A binder at this site must cover a largely apolar patch, where a helix meets neighboring strands, while accommodating the arginines, aspartates and histidines around it. The target is a DUF2188 domain-containing protein from Baekduia soli, and the binder is a 125-residue nanobody. Every structure and binding outcome here comes from computation, not from experiment.

Target sequence: MAGAPGRRYRRTMTGHPSVLHVSPGHDGAWVVADDEDRDTQLSRHADASEALRVATERLRRHGGGEVLVHDRYHHVHPHRCAGRV

Starting nanobody: QVQLVESGGGVVQTGDSLMLSCTVSGHISSDNALGWFRQTPRKQREFVAAILWEVGIEIYGNSVKGRFTVSRDNAKNMVYLRMNSLKPEDTAVYFCAVQLKWNGNSSDPSSYDYWGQGTQVTVSS

Here is the predicted structure of the unmutated complex.
Amino acid sequence: MAGAPGRRYRRTMTGHPSVLHVSPGHDGAWVVADDEDRDTQLSRHADASEALRVATERLRRHGGGEVLVHDRYHHVHPHRCAGRV
Amino acid sequence: QVQLVESGGGVVQTGDSLMLSCTVSGHISSDNALGWFRQTPRKQREFVAAILWEVGIEIYGNSVKGRFTVSRDNAKNMVYLRMNSLKPEDTAVYFCAVQLKWNGNSSDPSSYDYWGQGTQVTVSS
Repeated sequence: MAGAPGRRYRRTMTGHPSVLHVSPGHDGAWVVADDEDRDTQLSRHADASEALRVATERLRRHGGGEVLVHDRYHHVHPHRCAGRV
Repeated sequence: QVQLVESGGGVVQTGDSLMLSCTVSGHISSDNALGWFRQTPRKQREFVAAILWEVGIEIYGNSVKGRFTVSRDNAKNMVYLRMNSLKPEDTAVYFCAVQLKWNGNSSDPSSYDYWGQGTQVTVSS
């Protein structure tokens, strides 16, 4: 199997997401979502810190990846998470 | 009760690097964000960078992205701002600040609960 040159894989070999979004909802909650399925909430949290911790730990547990953090001005801040060894 | 003390300011030349430190005393929680702001005379404080204490996510203002790096040392309760490729436009008083509960707003000074006294950075031509 050959991928296109320069293509980044968005999932690990086990099918877990390698890019997650953490974004504020209109109701004050924070939502963790898969980059490839933004409409499906993987989890919801009352606090931003909890959402960030869950997202980063999920990536660390499954080979690493990137968290895309959306602030309240709609800017996106990428954060790379190394996988556990 | 959080107290912040900046250090490391000084006079440098265009193109130099400088590292600022912020000592944080008091209780730091996982919800905290630590920010760096700067202010010149006659201007409002400008957001420079922030770091989310527990997870270490770094957020940068547009004017410094690619040149400045924010970091922290949890064991020492320290936050750092490494400034590379300094320009005269970076001349300012630099403030460390803490937001007790980050909620998606890093750039508004009014969202920060405690402030340091500031340290002067002067970049000569």

Numbering is sequential along each chain and follows no antibody scheme. In the starting model, binder Val55 and Ile57 in CDR2 and Trp102 in CDR3 gather around target Leu52, while CDR1 and other CDR3 residues supply polar contacts. In each trial, a script makes swaps in the template, meaning the best design so far. Swaps always refer to binder residues and are carried forward only when the variant becomes the template.

Trial 1, p.Gly56Lys + p.Ser107Arg, is predicted to be neutral. In CDR3, Ser107 only grazes target Tyr73, whereas arginine lies against that ring and hydrogen-bonds to target His75. Lys56 in CDR2 stays as marginal to target His79 as the glycine. The added contacts bring no evident net gain, and the starting design remains the template.

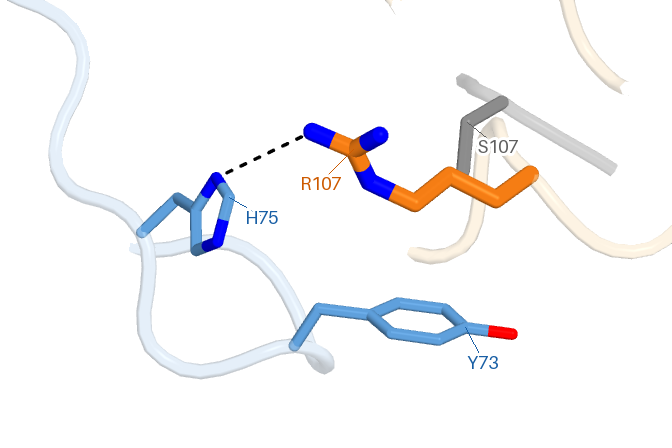
The p.Ser107Arg swap near target Tyr73 and His75, with the old side chain gray, the new one orange and target residues blue. The close-ups each come from a single predicted structure, whose polar contacts are dashed; a bond that most other predictions lack is treated as absent in the text.

Trial 2, p.Leu52Tyr + p.Ile59Tyr, gives a far poorer predicted binder. In the template's CDR2, binder Leu52 just brushes the target's own Leu52, and Ile59 rests on target His77. The variant cannot be placed reliably, so its contacts are unknown; two aromatic rings may be too bulky for these positions.

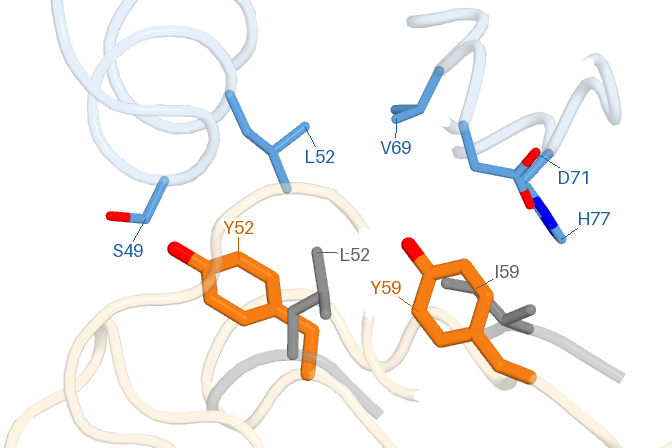
The p.Leu52Tyr + p.Ile59Tyr swaps with target Ser49, Leu52, Val69, Asp71 and His77.

In trial 3, p.Val55Asp + p.Ile59Thr is strongly disfavored by the calculation. The original CDR2 side chains cover target Leu52 and His77, respectively, and no dependable pose emerges without them. A carboxylate is costly to bury against leucine, and threonine offers less apolar surface than isoleucine, so either could contribute.

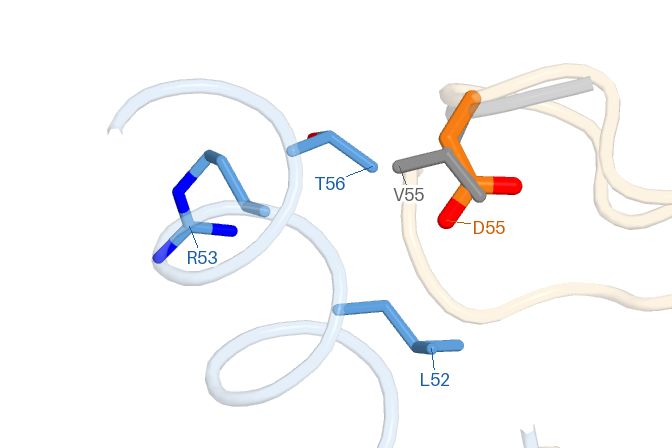
The p.Val55Asp swap, overlaid on the template's pose, with target Leu52, Arg53 and Thr56.

Trial 4, p.Glu54Asp + p.Gly56Lys, is predicted to weaken binding. These CDR2 positions only skim target Arg53 and His79, so their contacts do not explain why the pose becomes uncertain. Because Lys56 is tolerated in trial 1, suspicion leans toward the shortened acid, although it is not tested alone.

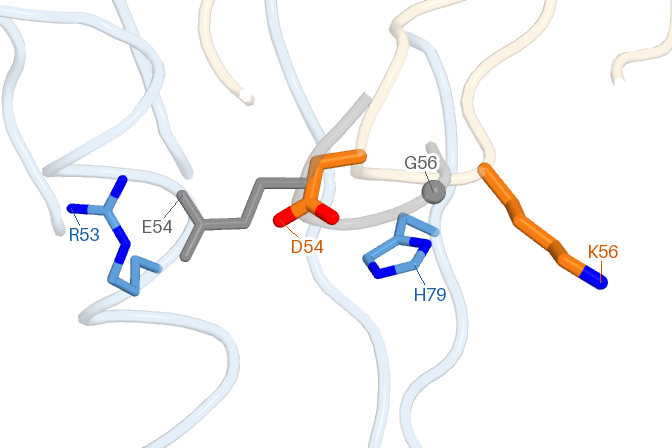
The p.Glu54Asp + p.Gly56Lys swaps beside target Arg53 and His79.

With p.Ile57Phe + p.Ser107Asp in trial 5, the modelled interface improves, and the variant becomes the template. Phe57 keeps the isoleucine's contacts with target Leu52, Val69 and His79 and extends to His77, while Asp107 makes no lasting contact. Binder Ser30, Asp31 and Val55 now engage target Arg53 through a hydrogen bond, a salt bridge and packing, respectively. In exchange, binder Ile59 leaves target His77, Trp102 leaves target Trp30, and Gly104 loses its backbone hydrogen bond to target Arg72. Fuller coverage by the phenyl ring is a plausible cause, but the swaps are not separated.

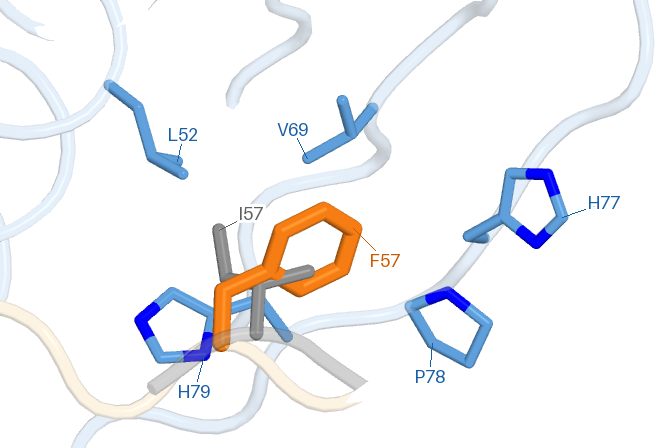
The p.Ile57Phe swap among target Leu52, Val69, His77, Pro78 and His79.

Trial 6, p.Phe57Trp + p.Gly104Thr, is predicted to be highly deleterious. It enlarges both the well-packed Phe57 and a CDR3 glycine lying just off target Trp30, Ala48 and Asp71. No trustworthy pose results, perhaps because of crowding or because threonine restricts the loop's backbone.

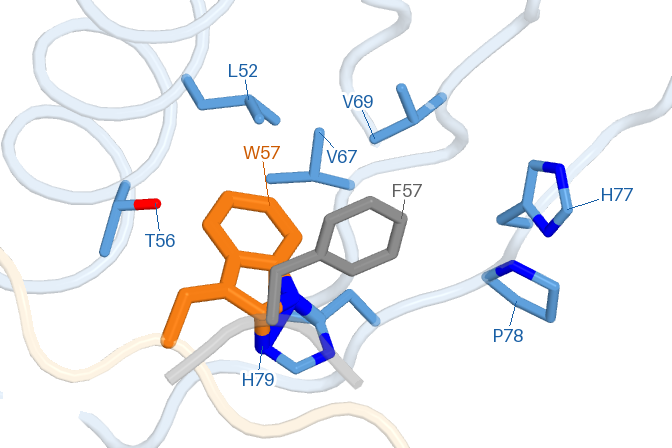
The p.Phe57Trp swap with target residues including Leu52, Thr56, Val67, Val69 and His79.

In trial 7, p.Phe57Ile + p.Asn105Phe yields a much poorer predicted binder. Template Asn105, in CDR3, lies against target Arg72 and hydrogen-bonds to its backbone. A phenyl side chain cannot make that bond, and the reversion at 57 removes the ring that reaches target His77. Together these losses may explain the unresolved binding mode.

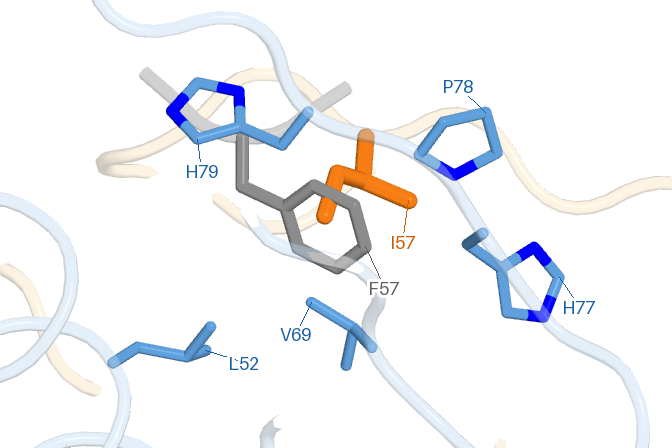
The p.Phe57Ile swap facing target Leu52, Val69, His77, Pro78 and His79.

Trial 8, p.Phe57Leu + p.Gly104Ser, is heavily disfavored by the calculation. Leucine offers the patch around target Val69 an apolar group without a flat ring, and serine adds a hydroxyl near target Trp30 and Ala48. The modelled complex is too uncertain to show which matters.

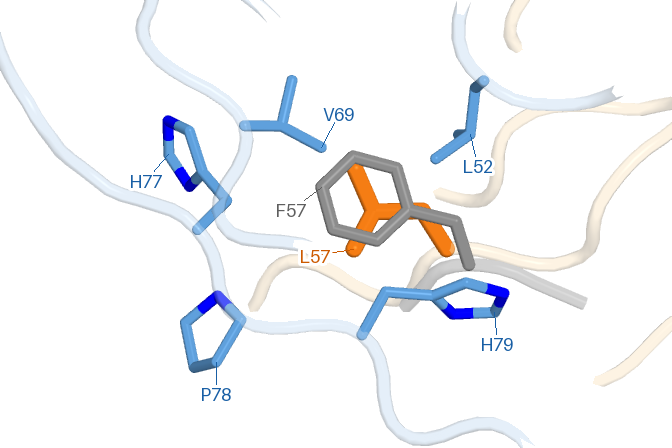
The p.Phe57Leu swap with target Leu52, Val69, His77, Pro78 and His79.

For trial 9, p.Phe57Ser + p.Lys101Pro is predicted to weaken binding greatly. Lys101 in CDR3 lies along target Asp47 and forms a salt bridge with it. Proline removes that charge and constrains the backbone, while serine gives up most of the apolar surface at 57. Either could account for the lack of a reliable pose.

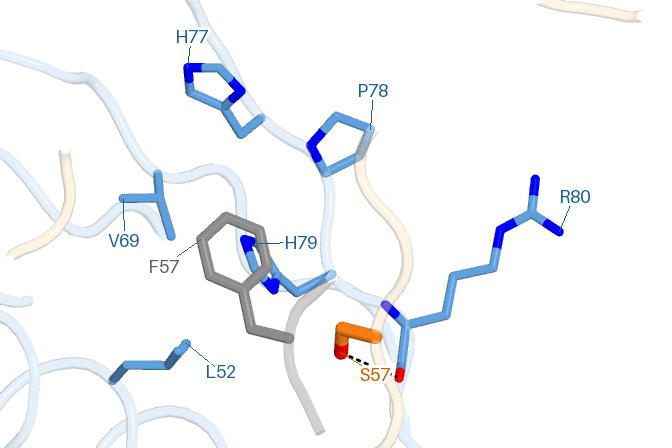
The p.Phe57Ser swap near target Leu52, Val69 and His77 through Arg80.

Trial 10, p.Leu52Ile + p.Gly104Ala, is predicted to be strongly deleterious. Both original residues touch the target only lightly, so lost contacts hardly explain why the variant finds no convincing placement. Loop shape may be involved, since isoleucine branches close to the backbone and alanine disfavors some conformations open to glycine.

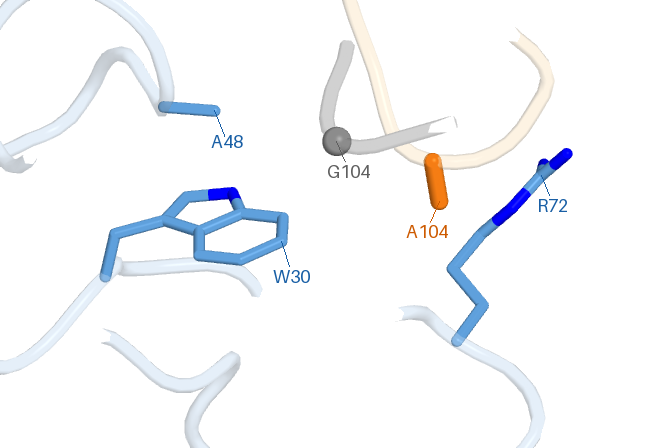
The p.Gly104Ala swap, superposed on the template's pose, with target Trp30, Ala48 and Arg72.

In trial 11, p.Asp31Ser + p.Val55Asn makes a far poorer predicted binder. Asp31 in CDR1 hydrogen-bonds to target Ser49 and pairs with target Arg53. Val55 packs against target Leu52 and Arg53, with backbone hydrogen bonds to target Arg60 and His79. The variant's pose is unsettled, plausibly because serine forfeits the salt bridge and asparagine brings a polar amide to an apolar contact.

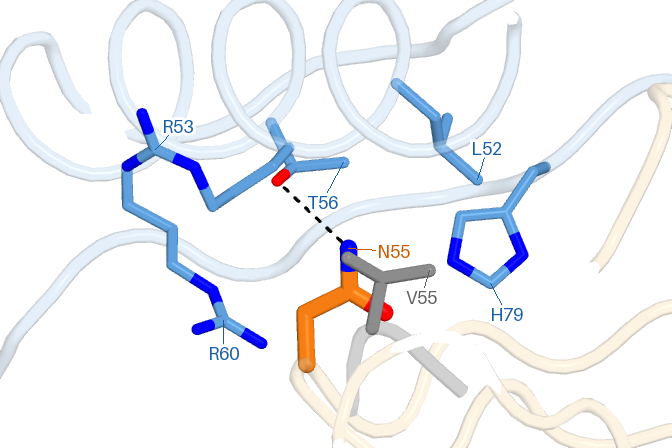
The p.Val55Asn swap amid target Leu52, Arg53, Thr56, Arg60 and His79.

Trial 12, p.Lys101Asn + p.Trp102Phe, is sharply disfavored by the calculation. The template's Trp102 spans target Ala48, Ser49, Leu52 and Val69, a surface that phenylalanine would probably cover less fully. Neutral asparagine also cannot sustain the salt bridge to target Asp47. No new contacts can be assigned with confidence.

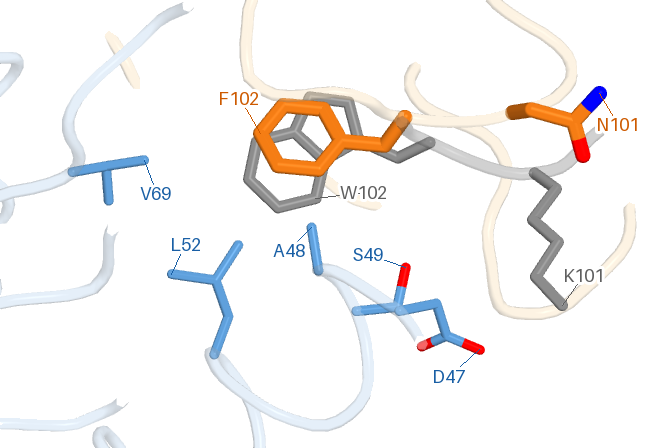
The p.Lys101Asn + p.Trp102Phe swaps with target Asp47, Ala48, Ser49, Leu52 and Val69.

In trial 13, p.Phe57Tyr + p.Lys101Thr is predicted to weaken binding severely. Tyrosine adds a hydroxyl to the ring resting on target Leu52 and Val69, and threonine lacks the reach and charge that pair lysine with target Asp47. Without a credible pose, the cost of burying a hydroxyl cannot be distinguished from that of losing the ion pair.

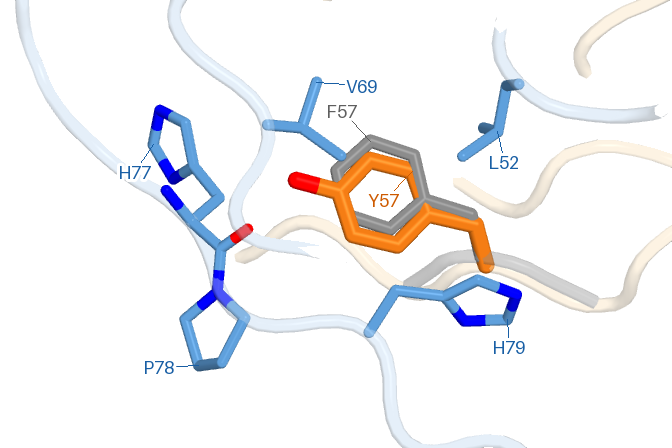
The p.Phe57Tyr swap, placed on the template's pose, with target Leu52, Val69 and His77 through His79.

Trial 14, p.Phe57Leu + p.Asn105Tyr, leaves predicted binding about the same, and the template stands. Leu57 keeps target Val69, His77 and His79 but loses Leu52, while Tyr105 trades the hydrogen bond to target Arg72 for added packing against Tyr73. The contacts surrendered in trial 5 return, but binder Asp31 loses its salt bridge, Val55 leaves target Arg53, and Trp102 leaves target Ser49. The tolerance of Leu57 here points toward Ser104 as the liability in trial 8, unless Tyr105 is compensating.

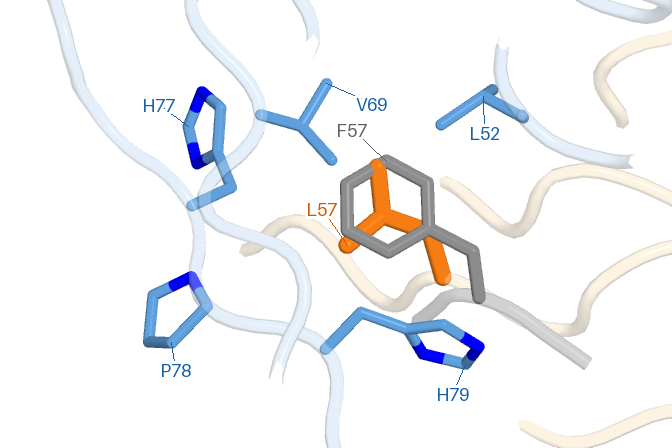
The p.Phe57Leu swap against target Leu52, Val69, His77, Pro78 and His79.

Trial 15, p.Ser30Arg + p.Asn105Asp, is predicted to be beneficial and supplies the new template. Asp105 forms a salt bridge with target Arg72 in place of the asparagine's hydrogen bond. In CDR1, Arg30 replaces a hydrogen bond to target Arg53 with packing, despite their like charges, and binder Ile59 regains target His77. The new ion pair is an appealing explanation, although either swap may contribute.

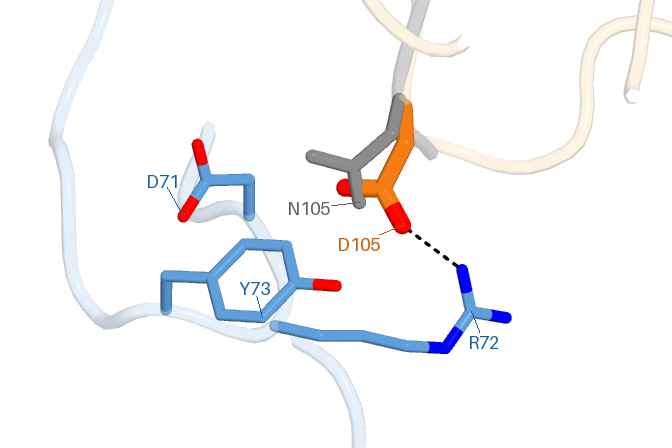
The p.Asn105Asp swap beside target Asp71, Arg72 and Tyr73.

With p.Asn103Pro + p.Gly104Ile in trial 16, the modelled interface deteriorates markedly. Asn103 in CDR3 makes a backbone hydrogen bond to target Arg72, whereas proline holds no stable contact. Ile104 does pack against target Trp30, Ala48, Val69 and Asp71, but binder Trp102 loses target Val69 and Ile59 loses target His77. The new packing appears to come at the expense of more useful interactions.

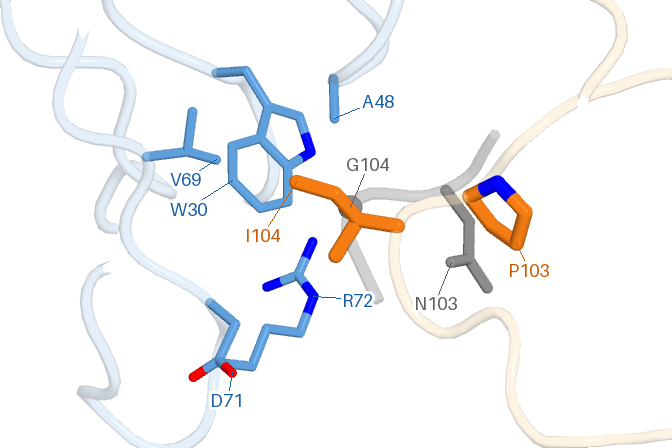
The p.Asn103Pro + p.Gly104Ile swaps with target Trp30, Ala48, Val69, Asp71 and Arg72.

Trial 17, p.Asn32Tyr + p.Leu52Val, gives a better predicted binder, which becomes the template. Position 32 in CDR1 has no persistent target contact before or after, and Val52, like the leucine, merely grazes target Leu52. Binder Asp31 loses its hydrogen bond to target Ser49, and Asp107 comes close to the like-charged target Asp71. These contacts do not explain the gain, which might arise from loop conformation.

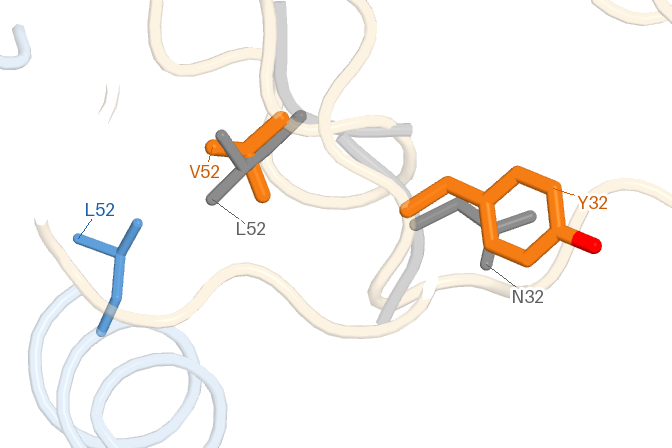
The p.Asn32Tyr + p.Leu52Val swaps with target Leu52.

In trial 18, p.Val55Pro + p.Gly56Asp is predicted to be very deleterious. Proline retains target Leu52 and Thr56 and reaches His79, but lacks the valine's packing against target Arg53 and its backbone hydrogen bond to target Arg60. Asp56 remains peripheral. Binder Arg30 and Asp31 also lose their packing against target Arg53 and Ser49, respectively, suggesting that the disturbance spreads from CDR2 to CDR1.

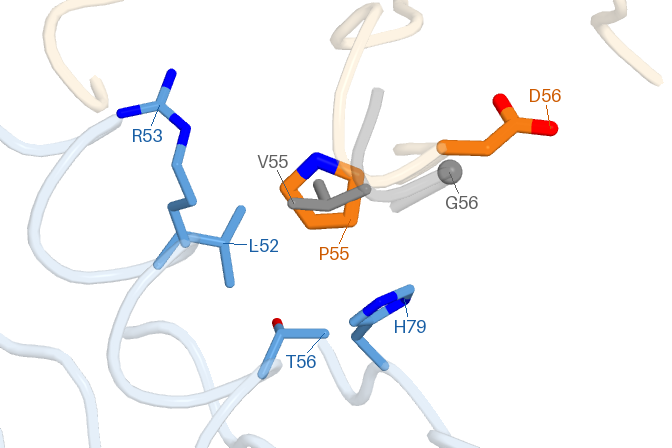
The p.Val55Pro + p.Gly56Asp swaps near target Leu52, Arg53, Thr56 and His79.

Trial 19, p.Arg30Lys + p.Phe57Lys, is strongly disfavored by the calculation. The first swap preserves the positive charge beside target Arg53, while the second substitutes a charged, flexible chain for the ring covering target Leu52 and Val69. Burial of that charge is the likelier problem, though no reliable pose is available to support the inference.

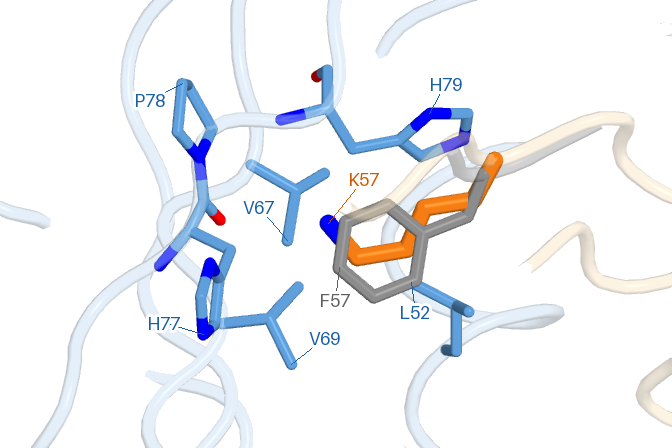
The p.Phe57Lys swap, overlaid on the template's pose, with target Leu52, Val67, Val69 and His77 through His79.

The best design overall is the template from trial 17, carrying p.Ser30Arg + p.Asn32Tyr + p.Leu52Val + p.Ile57Phe + p.Asn105Asp + p.Ser107Asp. It is a far better predicted binder than the starting nanobody, and its interface is modelled with confidence.

Final nanobody: QVQLVESGGGVVQTGDSLMLSCTVSGHISRDYALGWFRQTPRKQREFVAAIVWEVGFEIYGNSVKGRFTVSRDNAKNMVYLRMNSLKPEDTAVYFCAVQLKWNGDSDDPSSYDYWGQGTQVTVSS

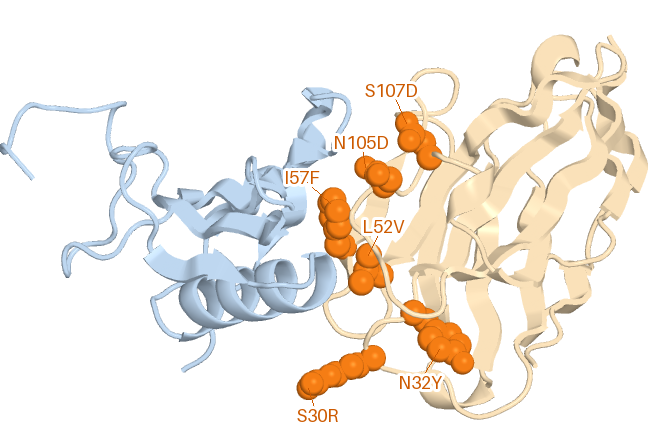
The whole final complex, with the target pale blue, the binder pale orange and side chains that differ from the start as orange spheres.

For this target, the predictions favor an apolar center built from binder Val55, Phe57 and Trp102. All three meet target Leu52, the two aromatic residues also cover target Val69, and binder Ile59 adds packing against target His77. Phenylalanine is the best-supported choice at 57, with leucine or isoleucine workable in some backgrounds. Around this center, the favored design pairs opposite charges: binder Asp31 with target Arg53, binder Lys101 with target Asp47, and binder Asp105 with target Arg72. Backbone hydrogen bonds link binder Val55 to target Arg60 and binder Asn103 to target Arg72. Some like-charge proximity is tolerated, as between binder Arg30 and target Arg53, or the CDR3 aspartates and target Asp71.

The predictions disfavor variants with polar or charged residues at binder positions 55 and 57, a smaller ring at 102, loss of the charge at 31 or 101, or proline at 55, 101 or 103. They also favor keeping Gly104, since every variant that replaces it fares far worse, even when the new side chain gains contacts. Because the swaps come in pairs, these preferences are inferred from patterns across trials and are firmest where several different variants agree.